Substitutions in a nanobody designed against a BrnT family toxin

The starting design was a nanobody (VHH) of 123 residues, modelled with all three CDR loops against a BrnT family toxin. Every structure and every effect on binding described here was computed rather than measured. Residues are numbered sequentially along each chain, without an antibody numbering scheme.

Target sequence: MLDGQGFVWDSDKASRNASQHGVSFEQAREAFLDPLARYEDASPQEEARQACIGLTIEYRLLYVVHVIREGDVLRLISARLAEPAERRRYEND

Starting design: EVQLVESGGGVVQPGGSLRLSCAASGFTSSVDVMYWYRQAAGIERELIASIFGSSVIYYVDSVKGRFTISRDNSENTMYLQMNSLRAEDTGLYYCASGRVSFPRVGANGNIYWGQGTLVTVSS

Predicted complex (target, then binder):
């Protein structure tokens, strides 16, 4: 259901991310379906990178760093559970 | 200005099919998330399907296997193919969109809504 076009990622990076953060990139895609997801710059020096703060289908609040690529594709860079400050931005904004 | 216009609603017998369309204008980015919601009389709108890009898709359990969402990003048009319709599918169907833009994006709480298209399933 959530498989397919729209996202790309490096498979080794996805494996490391799952090991380090307990979040698969397959699951991270679900955050982008959240109608209440928030988007912000992930680094001021890297204008192409943004973060999505969004809930997965199973209600895990994630912080998903990505780059918008030409042709309707998001490249996933990292994904992890949101930290308290990020949760506050999701809830209060 | 973002505008969403639904079409394709109508009256159909149980077991029938309808194809809804949602034409979007005013979008400048193809990374927007689009949604179908429905609202039966006396009930809150419910999300029934979501699509990001052309292929990342979610359905609520009650429509899985019967409804298919798709999107033609070159035309900024989203579709909902509804098969095996049941009386309980009767309602007003809305498309909606949450915009993702660079560099900073506020909450997708700025969801844009269409006006709705009525689907009536009755014998």
């Amino acid at each position: 259901m959530l498989d397919g076009q729209g996202f790309v990622w490096d498979s080794d990076k996805a494996s490391r991310n799952a090991s380090q953060h307990g979040v698969s990139f397959e699951q991270a895609r679900e955050a982008f379906l959240d109608p209440l997801a928030r988007y912000e710059d992930a680094s001021p020096q890297e204008e192409a990178r943004q973060a999505c703060i969004g809930l997965t289908i199973e209600y895990r609040l994630l912080y998903v760093v990505h780059v918008i690529r030409e042709g309707d594709v998001l490249r996933l860079i990292s994904a992890r559970l949101a930290e308290p400050a990020e949760r506050r931005r999701y809830e209060n904004d | 200005e973002v505008q969403l216009v639904e079409s394709g609603g109508g009256v159909v017998q149980p077991g029938g099919s309808l194809r809804l369309s949602c034409a979007a204008s005013g979008f400048t980015s193809s990374v927007d998330v689009m949604y179908w919601y429905r609202q039966a009389a006396g009930i809150e709108r419910e999300l029934i399907a979501s699509i990001f890009g052309s292929s990342v898709i979610y359905y609520v359990d009650s429509v899985k296997g019967r409804f298919t969402i798709s999107r033609d990003n070159s035309e900024n048009t989203m579709y909902l193919q509804m098969n095996s319709l049941r009386a309980e599918d009767t309602g007003l169907y809305y498309c909606a969109s949450g915009r993702v833009s660079f560099p900073r994006v506020g909450a997708n709480g700025n969801i844009y809504w269409g006006q709705g298209t009525l689907v009536t399933v009755s014998s």

The binder's Val33, Tyr35 and Ser50 gathered around target Leu33, a helix residue, with Tyr35 hydrogen bonding to its backbone and also touching target Pro35. In CDR1, Ser30 and Val31 lay against target Asp72. In CDR2, Phe52 met target Phe7 and Leu74, Val56 met target Arg29, and Tyr58 met target Ile57. CDR3 rested on the target's Pro35, Leu36, Tyr39, Gln50 and Ile68. Each step was made on the best design so far, called the parent, and compared with it.

Step 1 changed Val31 to Leu in CDR1 and Arg104 to Ser in CDR3, which greatly raised predicted affinity over the starting design. Val31 had reached only target Asp72, whereas the longer leucine also reached the hydrophobic strand residues Ile68 and Leu74. Arg104 had merely grazed the target, and serine made no lasting contact. Better nonpolar packing is a plausible cause, although neither substitution was tested alone. Both were carried forward.

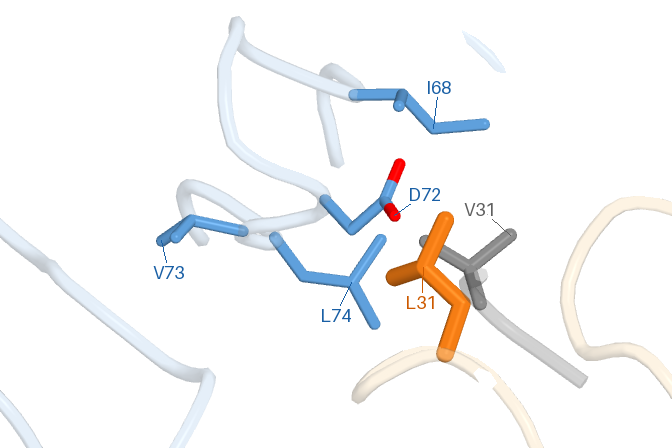
Val31 to Leu, with the old side chain gray, the new one orange, and target Ile68, Asp72, Val73 and Leu74 blue. The close-ups each come from a single predicted structure, whose polar contacts are dashed; the discussion ignores those that don't recur across predictions.

Step 2, Gly98 to Lys in CDR3, was predicted to improve binding. Glycine had made no stable contact, while lysine lay against target Pro35 and hydrogen bonded to the backbone of target Pro35 and Ala37. A long side chain ending in an amine appears well suited to reaching the carbonyls of this loop. Lys98 became part of the parent.

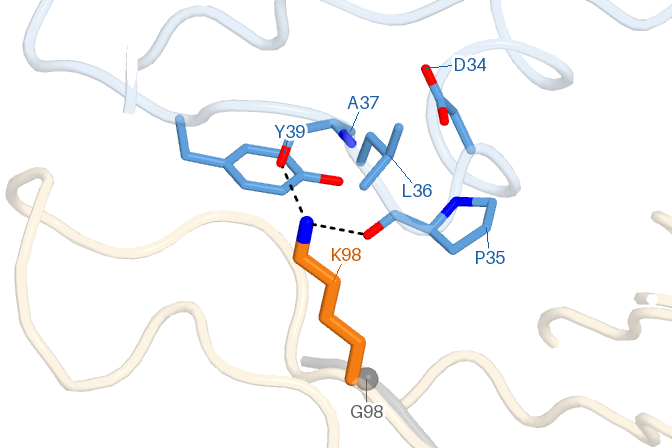
Gly98 to Lys beside target Asp34, Pro35, Leu36 and Ala37.

In step 3, the variant with Phe102 to Leu in CDR3 was predicted to perform on par with the parent. Both side chains only brushed target Tyr39 and Gln50, so there was apparently little packing to lose with the ring. The parent kept Phe102.

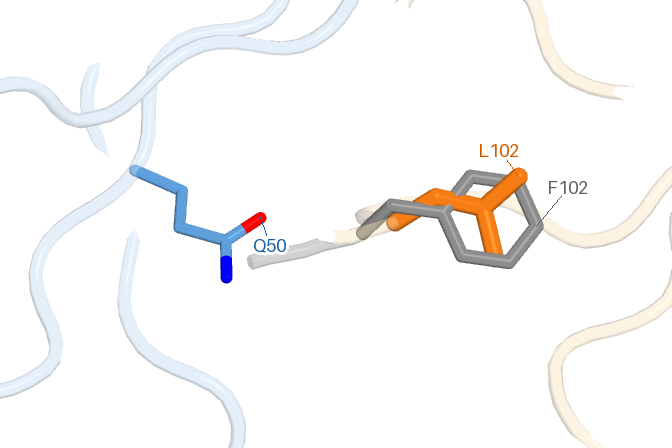
Phe102 to Leu beside target Gln50.

Step 4 combined Ser30 to Gln in CDR1 with Ile57 to Leu in CDR2, and sharply lowered predicted affinity relative to the parent. Ser30's hydrogen bond to target Asp72 disappeared. The new Leu57 met target Gly6 and Phe7, but the binder shifted, separating its Leu31 from target Asp72 and Leu74 and its Val33 from target Leu33. The loosened CDR1 may have outweighed the new contacts. Neither substitution was kept.

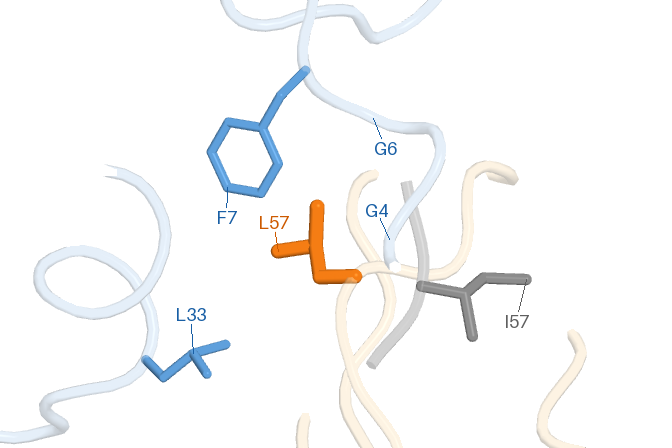
Binder Ile57 to Leu near target Gly6, Phe7 and Leu33, with the old binder laid onto the new pose.

Step 5, Phe52 to Ile in CDR2 with Lys98 to Asp in CDR3, was computed to impair binding severely. The variant could not be placed reliably on the target. It lacked the ring that had covered target Phe7 and Leu74, and aspartate cannot donate the hydrogen bonds that lysine had made to the target backbone. Either change could have contributed, and both were dropped.

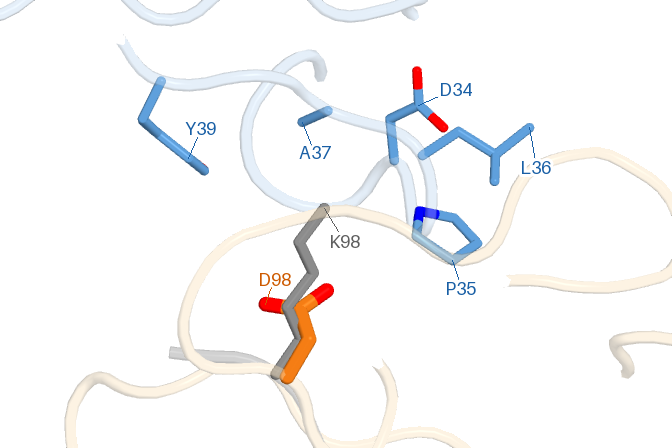
Lys98 to Asp near target Asp34, Pro35 and Ala37, with the variant laid onto the parent's pose.

In step 6, the variant with Val33 to Phe in CDR1 and Ser101 to His in CDR3 performed far worse than the parent in the predictions. No dependable binding arrangement emerged. Val33 had sat against target Leu33, while Ser101 had fitted among target Tyr39, His66 and Ile68, hydrogen bonding to the histidine. Both replacements were bulkier, which suggests crowding at one or both sites. The parent stood.

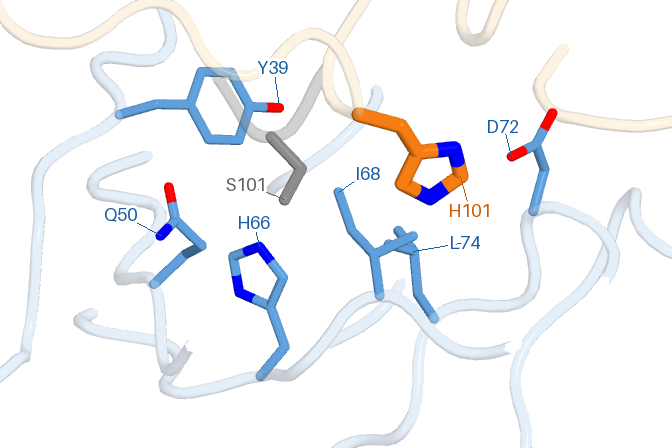
Ser101 to His near target Tyr39, His66 and Ile68, with the variant laid onto the parent's pose.

Step 7 changed Val56 to Phe in CDR2 and Lys98 to Phe in CDR3, taking computed affinity far below the parent's. Phe56 kept valine's neighbours and added target Glu30. Phe98 lay on target Ala37 and Tyr39 but gave up the backbone hydrogen bonds and the contact with target Pro35. Large rings may suit these partly polar surroundings poorly, though the contacts alone do not explain so large a drop. The pair was discarded.

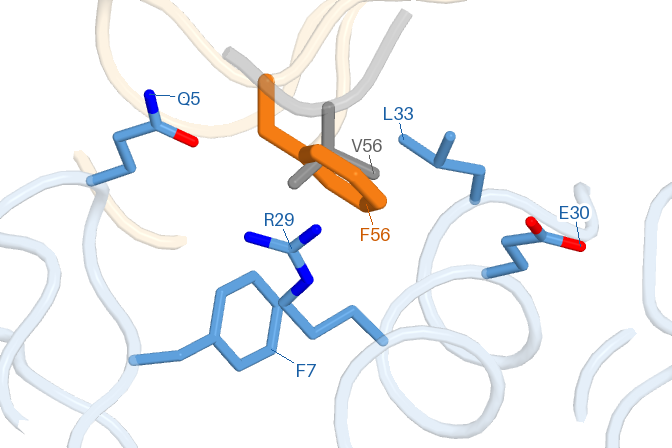
Val56 to Phe beside target Phe7, Arg29, Glu30 and Leu33.

Step 8, Tyr35 to Asp in CDR1 with Val105 to Ile in CDR3, was predicted to weaken binding a great deal. Tyrosine had bonded to the backbone of target Leu33 and leaned on target Pro35, and the short aspartate did neither. Lys98 also traded its backbone bond with target Ala37 for one with Asp34. Position 105 held no contact before or after, so losing the tyrosine is the likelier cause, though it was not isolated. Neither change was kept.

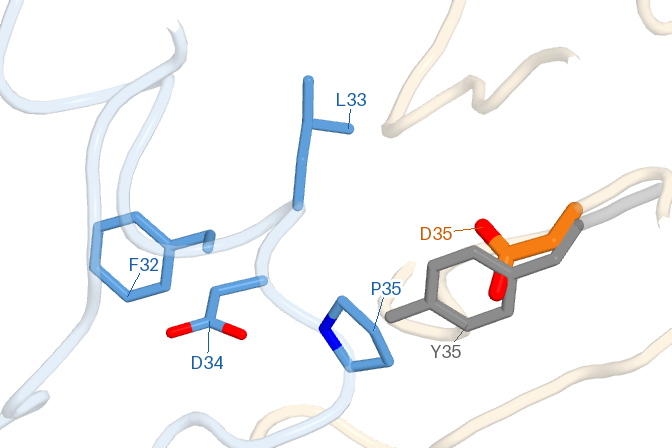
Tyr35 to Asp beside target Phe32, Leu33, Asp34 and Pro35.

In step 9, the variant with Lys98 to Ile and Ser101 to Gly, both in CDR3, was computed to do about as well as the parent. Isoleucine stayed on target Pro35 without lysine's hydrogen bonds, glycine lost the bond to target His66, and Ser30 lost its bond to target Asp72. Phe52 gained contact with target Phe32. Packing may have compensated, and Lys98's bonds were evidently dispensable in this combination. The parent was unchanged.

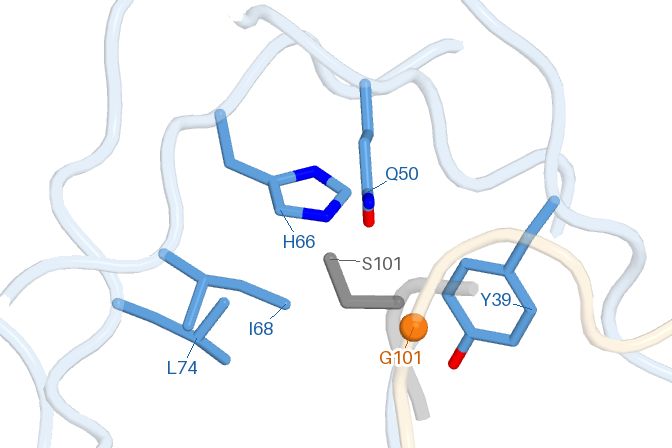
Ser101 to Gly beside target Tyr39, Gln50, His66 and Ile68.

Step 10, Ser55 to Thr in CDR2 with Ser101 to Asn in CDR3, left predicted affinity near the parent's level. Threonine hydrogen bonded to target Arg29, which serine had only skimmed, and asparagine preserved the bond to target His66. A new hydrogen bond at a surface often gains little because it replaces one to water, which may apply here. The substitutions were not adopted.

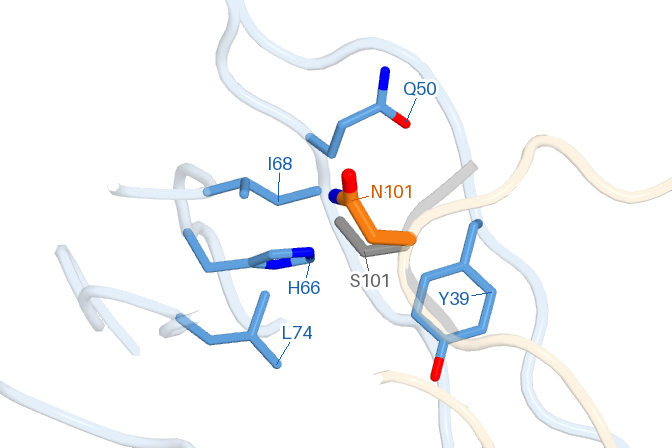
Ser101 to Asn beside target Gln50, His66 and Ile68.

Step 11, Val33 to Leu in CDR1 with Arg99 to Tyr in CDR3, badly damaged modelled binding. No trustworthy placement was found for the variant. Arg99 had no persistent contact in the parent, whereas Val33 touched target Leu33, so suspicion fell more on the binder's position 33. Both changes were dropped.

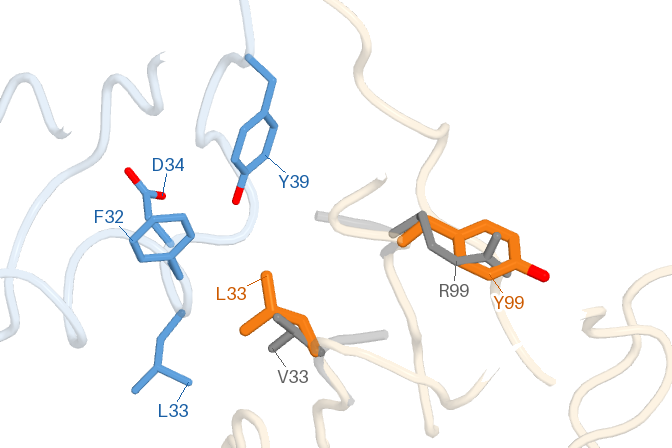
Binder Val33 to Leu and Arg99 to Tyr near target Phe32, Leu33 and Tyr39, with the variant laid onto the parent's pose.

In step 12, the variant with Val33 to Leu alone was predicted to perform far worse than the parent. It too lacked a reliable pose, so this substitution was enough to produce a loss like that in step 11. Leucine is also hydrophobic, which points to size or shape: the space against target Leu33 seems to admit valine but nothing as long as leucine or, by extension, the phenylalanine of step 6. Val33 stayed.

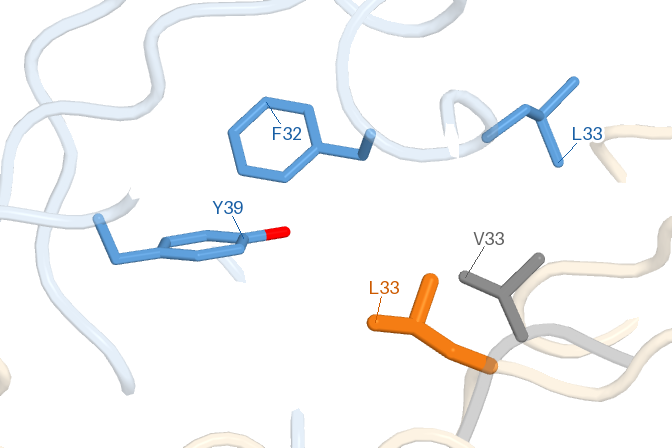
Binder Val33 to Leu beside target Phe32, Leu33 and Tyr39.

Step 13 changed Ser29 to His and Tyr35 to Asn, both in CDR1, and steeply lowered expected affinity from the parent's level. The variant's position on the target was uncertain. Ser29 had only glanced against target Asp72. Asparagine is neutral but, like the aspartate in step 8, presumably too short to replace tyrosine against target Leu33 and Pro35, although a role for the histidine cannot be excluded. The parent was retained.

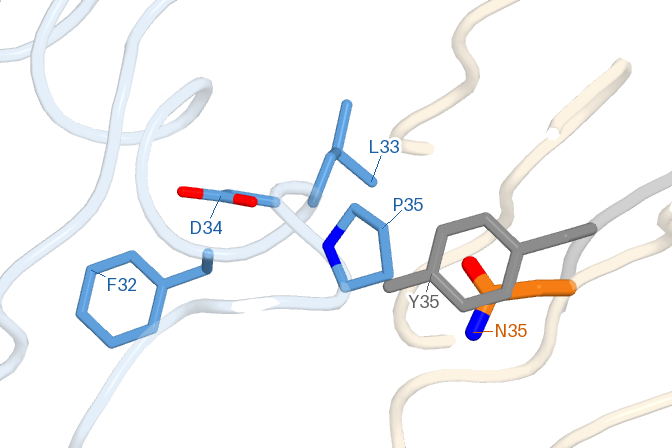
Tyr35 to Asn beside target Phe32, Leu33, Asp34 and Pro35.

Step 14, Leu31 to Asn in CDR1 with Ser104 to Ile in CDR3, was predicted to impair binding. Asparagine, similar to leucine in size but polar, kept target Asp72 and lost target Ile68 and Leu74. Neither residue at 104 engaged the target consistently. This mirrored step 1 and supported the inference that position 31 benefits from hydrophobic reach. The pair was set aside.

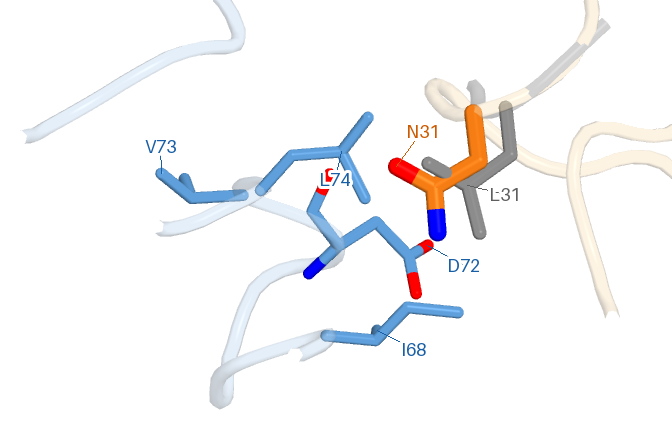
Leu31 to Asn beside target Ile68, Asp72 and Leu74.

In step 15, the variant with Gly53 to Phe in CDR2 and Ser101 to Gly in CDR3 was predicted to outperform the parent. Gly53 had scarcely reached target Gln5, while the ring spread over target Gln5, Gly6, Phe7 and Leu74. Phe52 gained target Phe32, Leu31 lost target Leu74, and Gly101 gave up the bond to target His66. The added aromatic packing is the likelier source of the gain, but no variant isolated it. Both substitutions entered the parent.

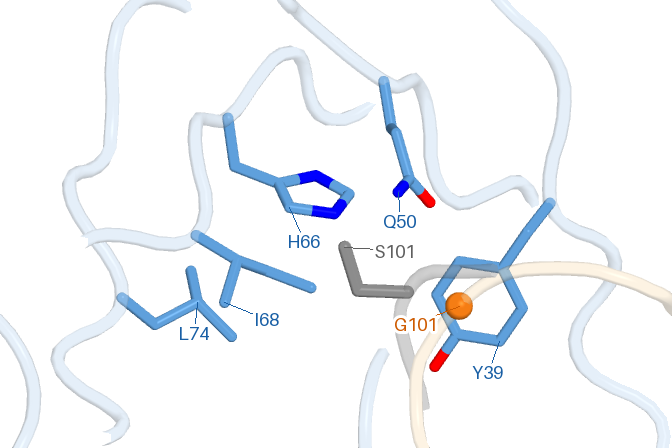
Ser101 to Gly beside target Tyr39, Gln50, His66 and Ile68.

Step 16, Phe53 to Thr and Tyr58 to Trp, both in CDR2, lowered modelled affinity from the new parent's level. Threonine held only target Gln5, letting go of Gly6, Phe7 and Leu74, while tryptophan rested on target Ile57 as tyrosine had. The result was consistent with a benefit from a large nonpolar side chain at 53. Neither change was kept.

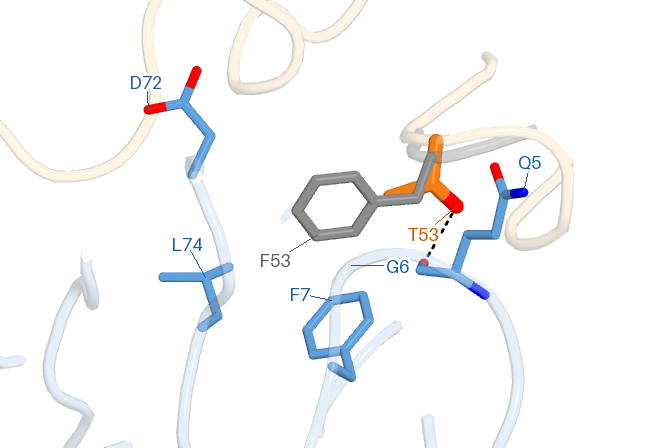
Phe53 to Thr beside target Gln5, Gly6, Phe7 and Leu74.

Step 17, Ser50 to Lys in CDR2, was computed to impair binding heavily. No credible complex was obtained. The small serine had sat directly against target Leu33, where a long, charged side chain would likely find neither room nor enough water. Ser50 was retained.

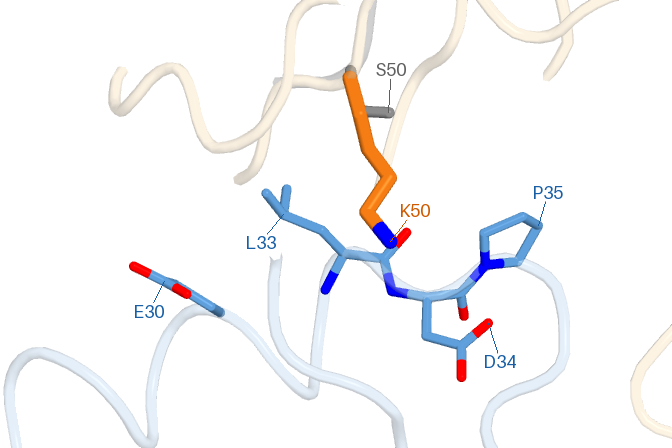
Ser50 to Lys near target Glu30, Leu33 and Asp34, with the variant laid onto the parent's pose.

In step 18, the variant with Phe102 to Ala and Ser104 to Arg, both in CDR3, roughly matched the parent in the predictions. In this parent Phe102 lay against target Tyr39, Glu40 and Gln50, and alanine lost nearly all of that. Arginine hydrogen bonded to the backbone of target Leu36, Tyr90 and Asn92, but pressed against the similarly charged target Arg38. Gains and losses may have cancelled, and the parent stood.

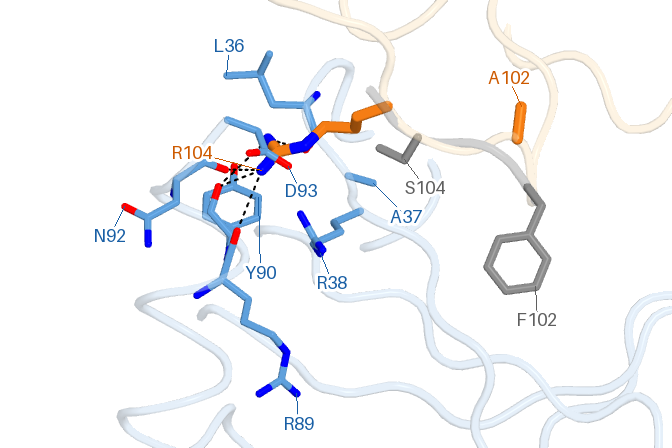
Ser104 to Arg and Phe102 to Ala, with target Leu36, Arg38, Tyr90 and Asn92.

Step 19, Phe52 to Leu in CDR2, kept predicted affinity about level with the parent's. Leucine still touched target Phe7 but no longer Phe32 or Leu74, and the binder's Leu31 and Val100 took up contact with target Leu74. The ring thus seemed replaceable when neighbours covered the same surface. Step 5 had differed in using isoleucine, lacking Phe53 and also changing Lys98. Phe52 remained.

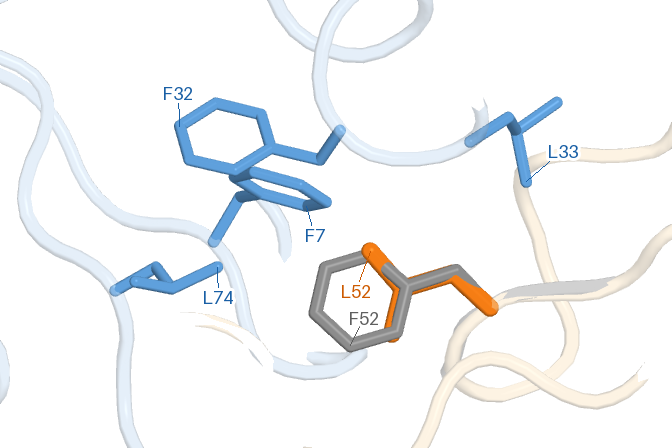
Phe52 to Leu beside target Phe7, Phe32, Leu33 and Leu74.

The best design overall came from step 15 and carried Val31 to Leu, Gly53 to Phe, Gly98 to Lys, Ser101 to Gly and Arg104 to Ser. It was predicted to bind far better than the start, with a confidently modelled interface.

Final design: EVQLVESGGGVVQPGGSLRLSCAASGFTSSLDVMYWYRQAAGIERELIASIFFSSVIYYVDSVKGRFTISRDNSENTMYLQMNSLRAEDTGLYYCASKRVGFPSVGANGNIYWGQGTLVTVSS

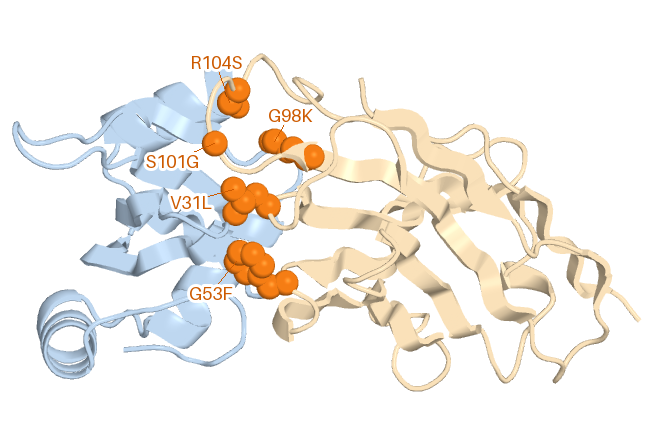
The final complex, with the target pale blue, the binder pale orange and the side chains that differ from the start as orange spheres.

The predictions favored a close fit around target Leu33 and Pro35, supplied by a compact valine at binder position 33, a small serine at 50 and a tyrosine at 35 long enough to bond to the target backbone. They also favored hydrophobic cover for target Phe7, Ile68 and Leu74, from leucine at 31, phenylalanine at 53 and either phenylalanine or leucine at 52. Lysine at 98, reaching the target's loop backbone, was the only substitution to help on its own, though isoleucine there was tolerated alongside Gly101. Binder positions 55, 101, 102 and 104 accepted some variation, and extra hydrogen bonds did not by themselves signal a better design.

The clearest changes to avoid were leucine at binder position 33 and lysine at 50. On the weaker evidence of paired substitutions, the predictions also disfavored short polar residues at 31, 35 and 53, aspartate at 98 with isoleucine at 52, phenylalanines at both 56 and 98, and the combination of Gln30 and Leu57, which moved the binder and loosened CDR1 from the target.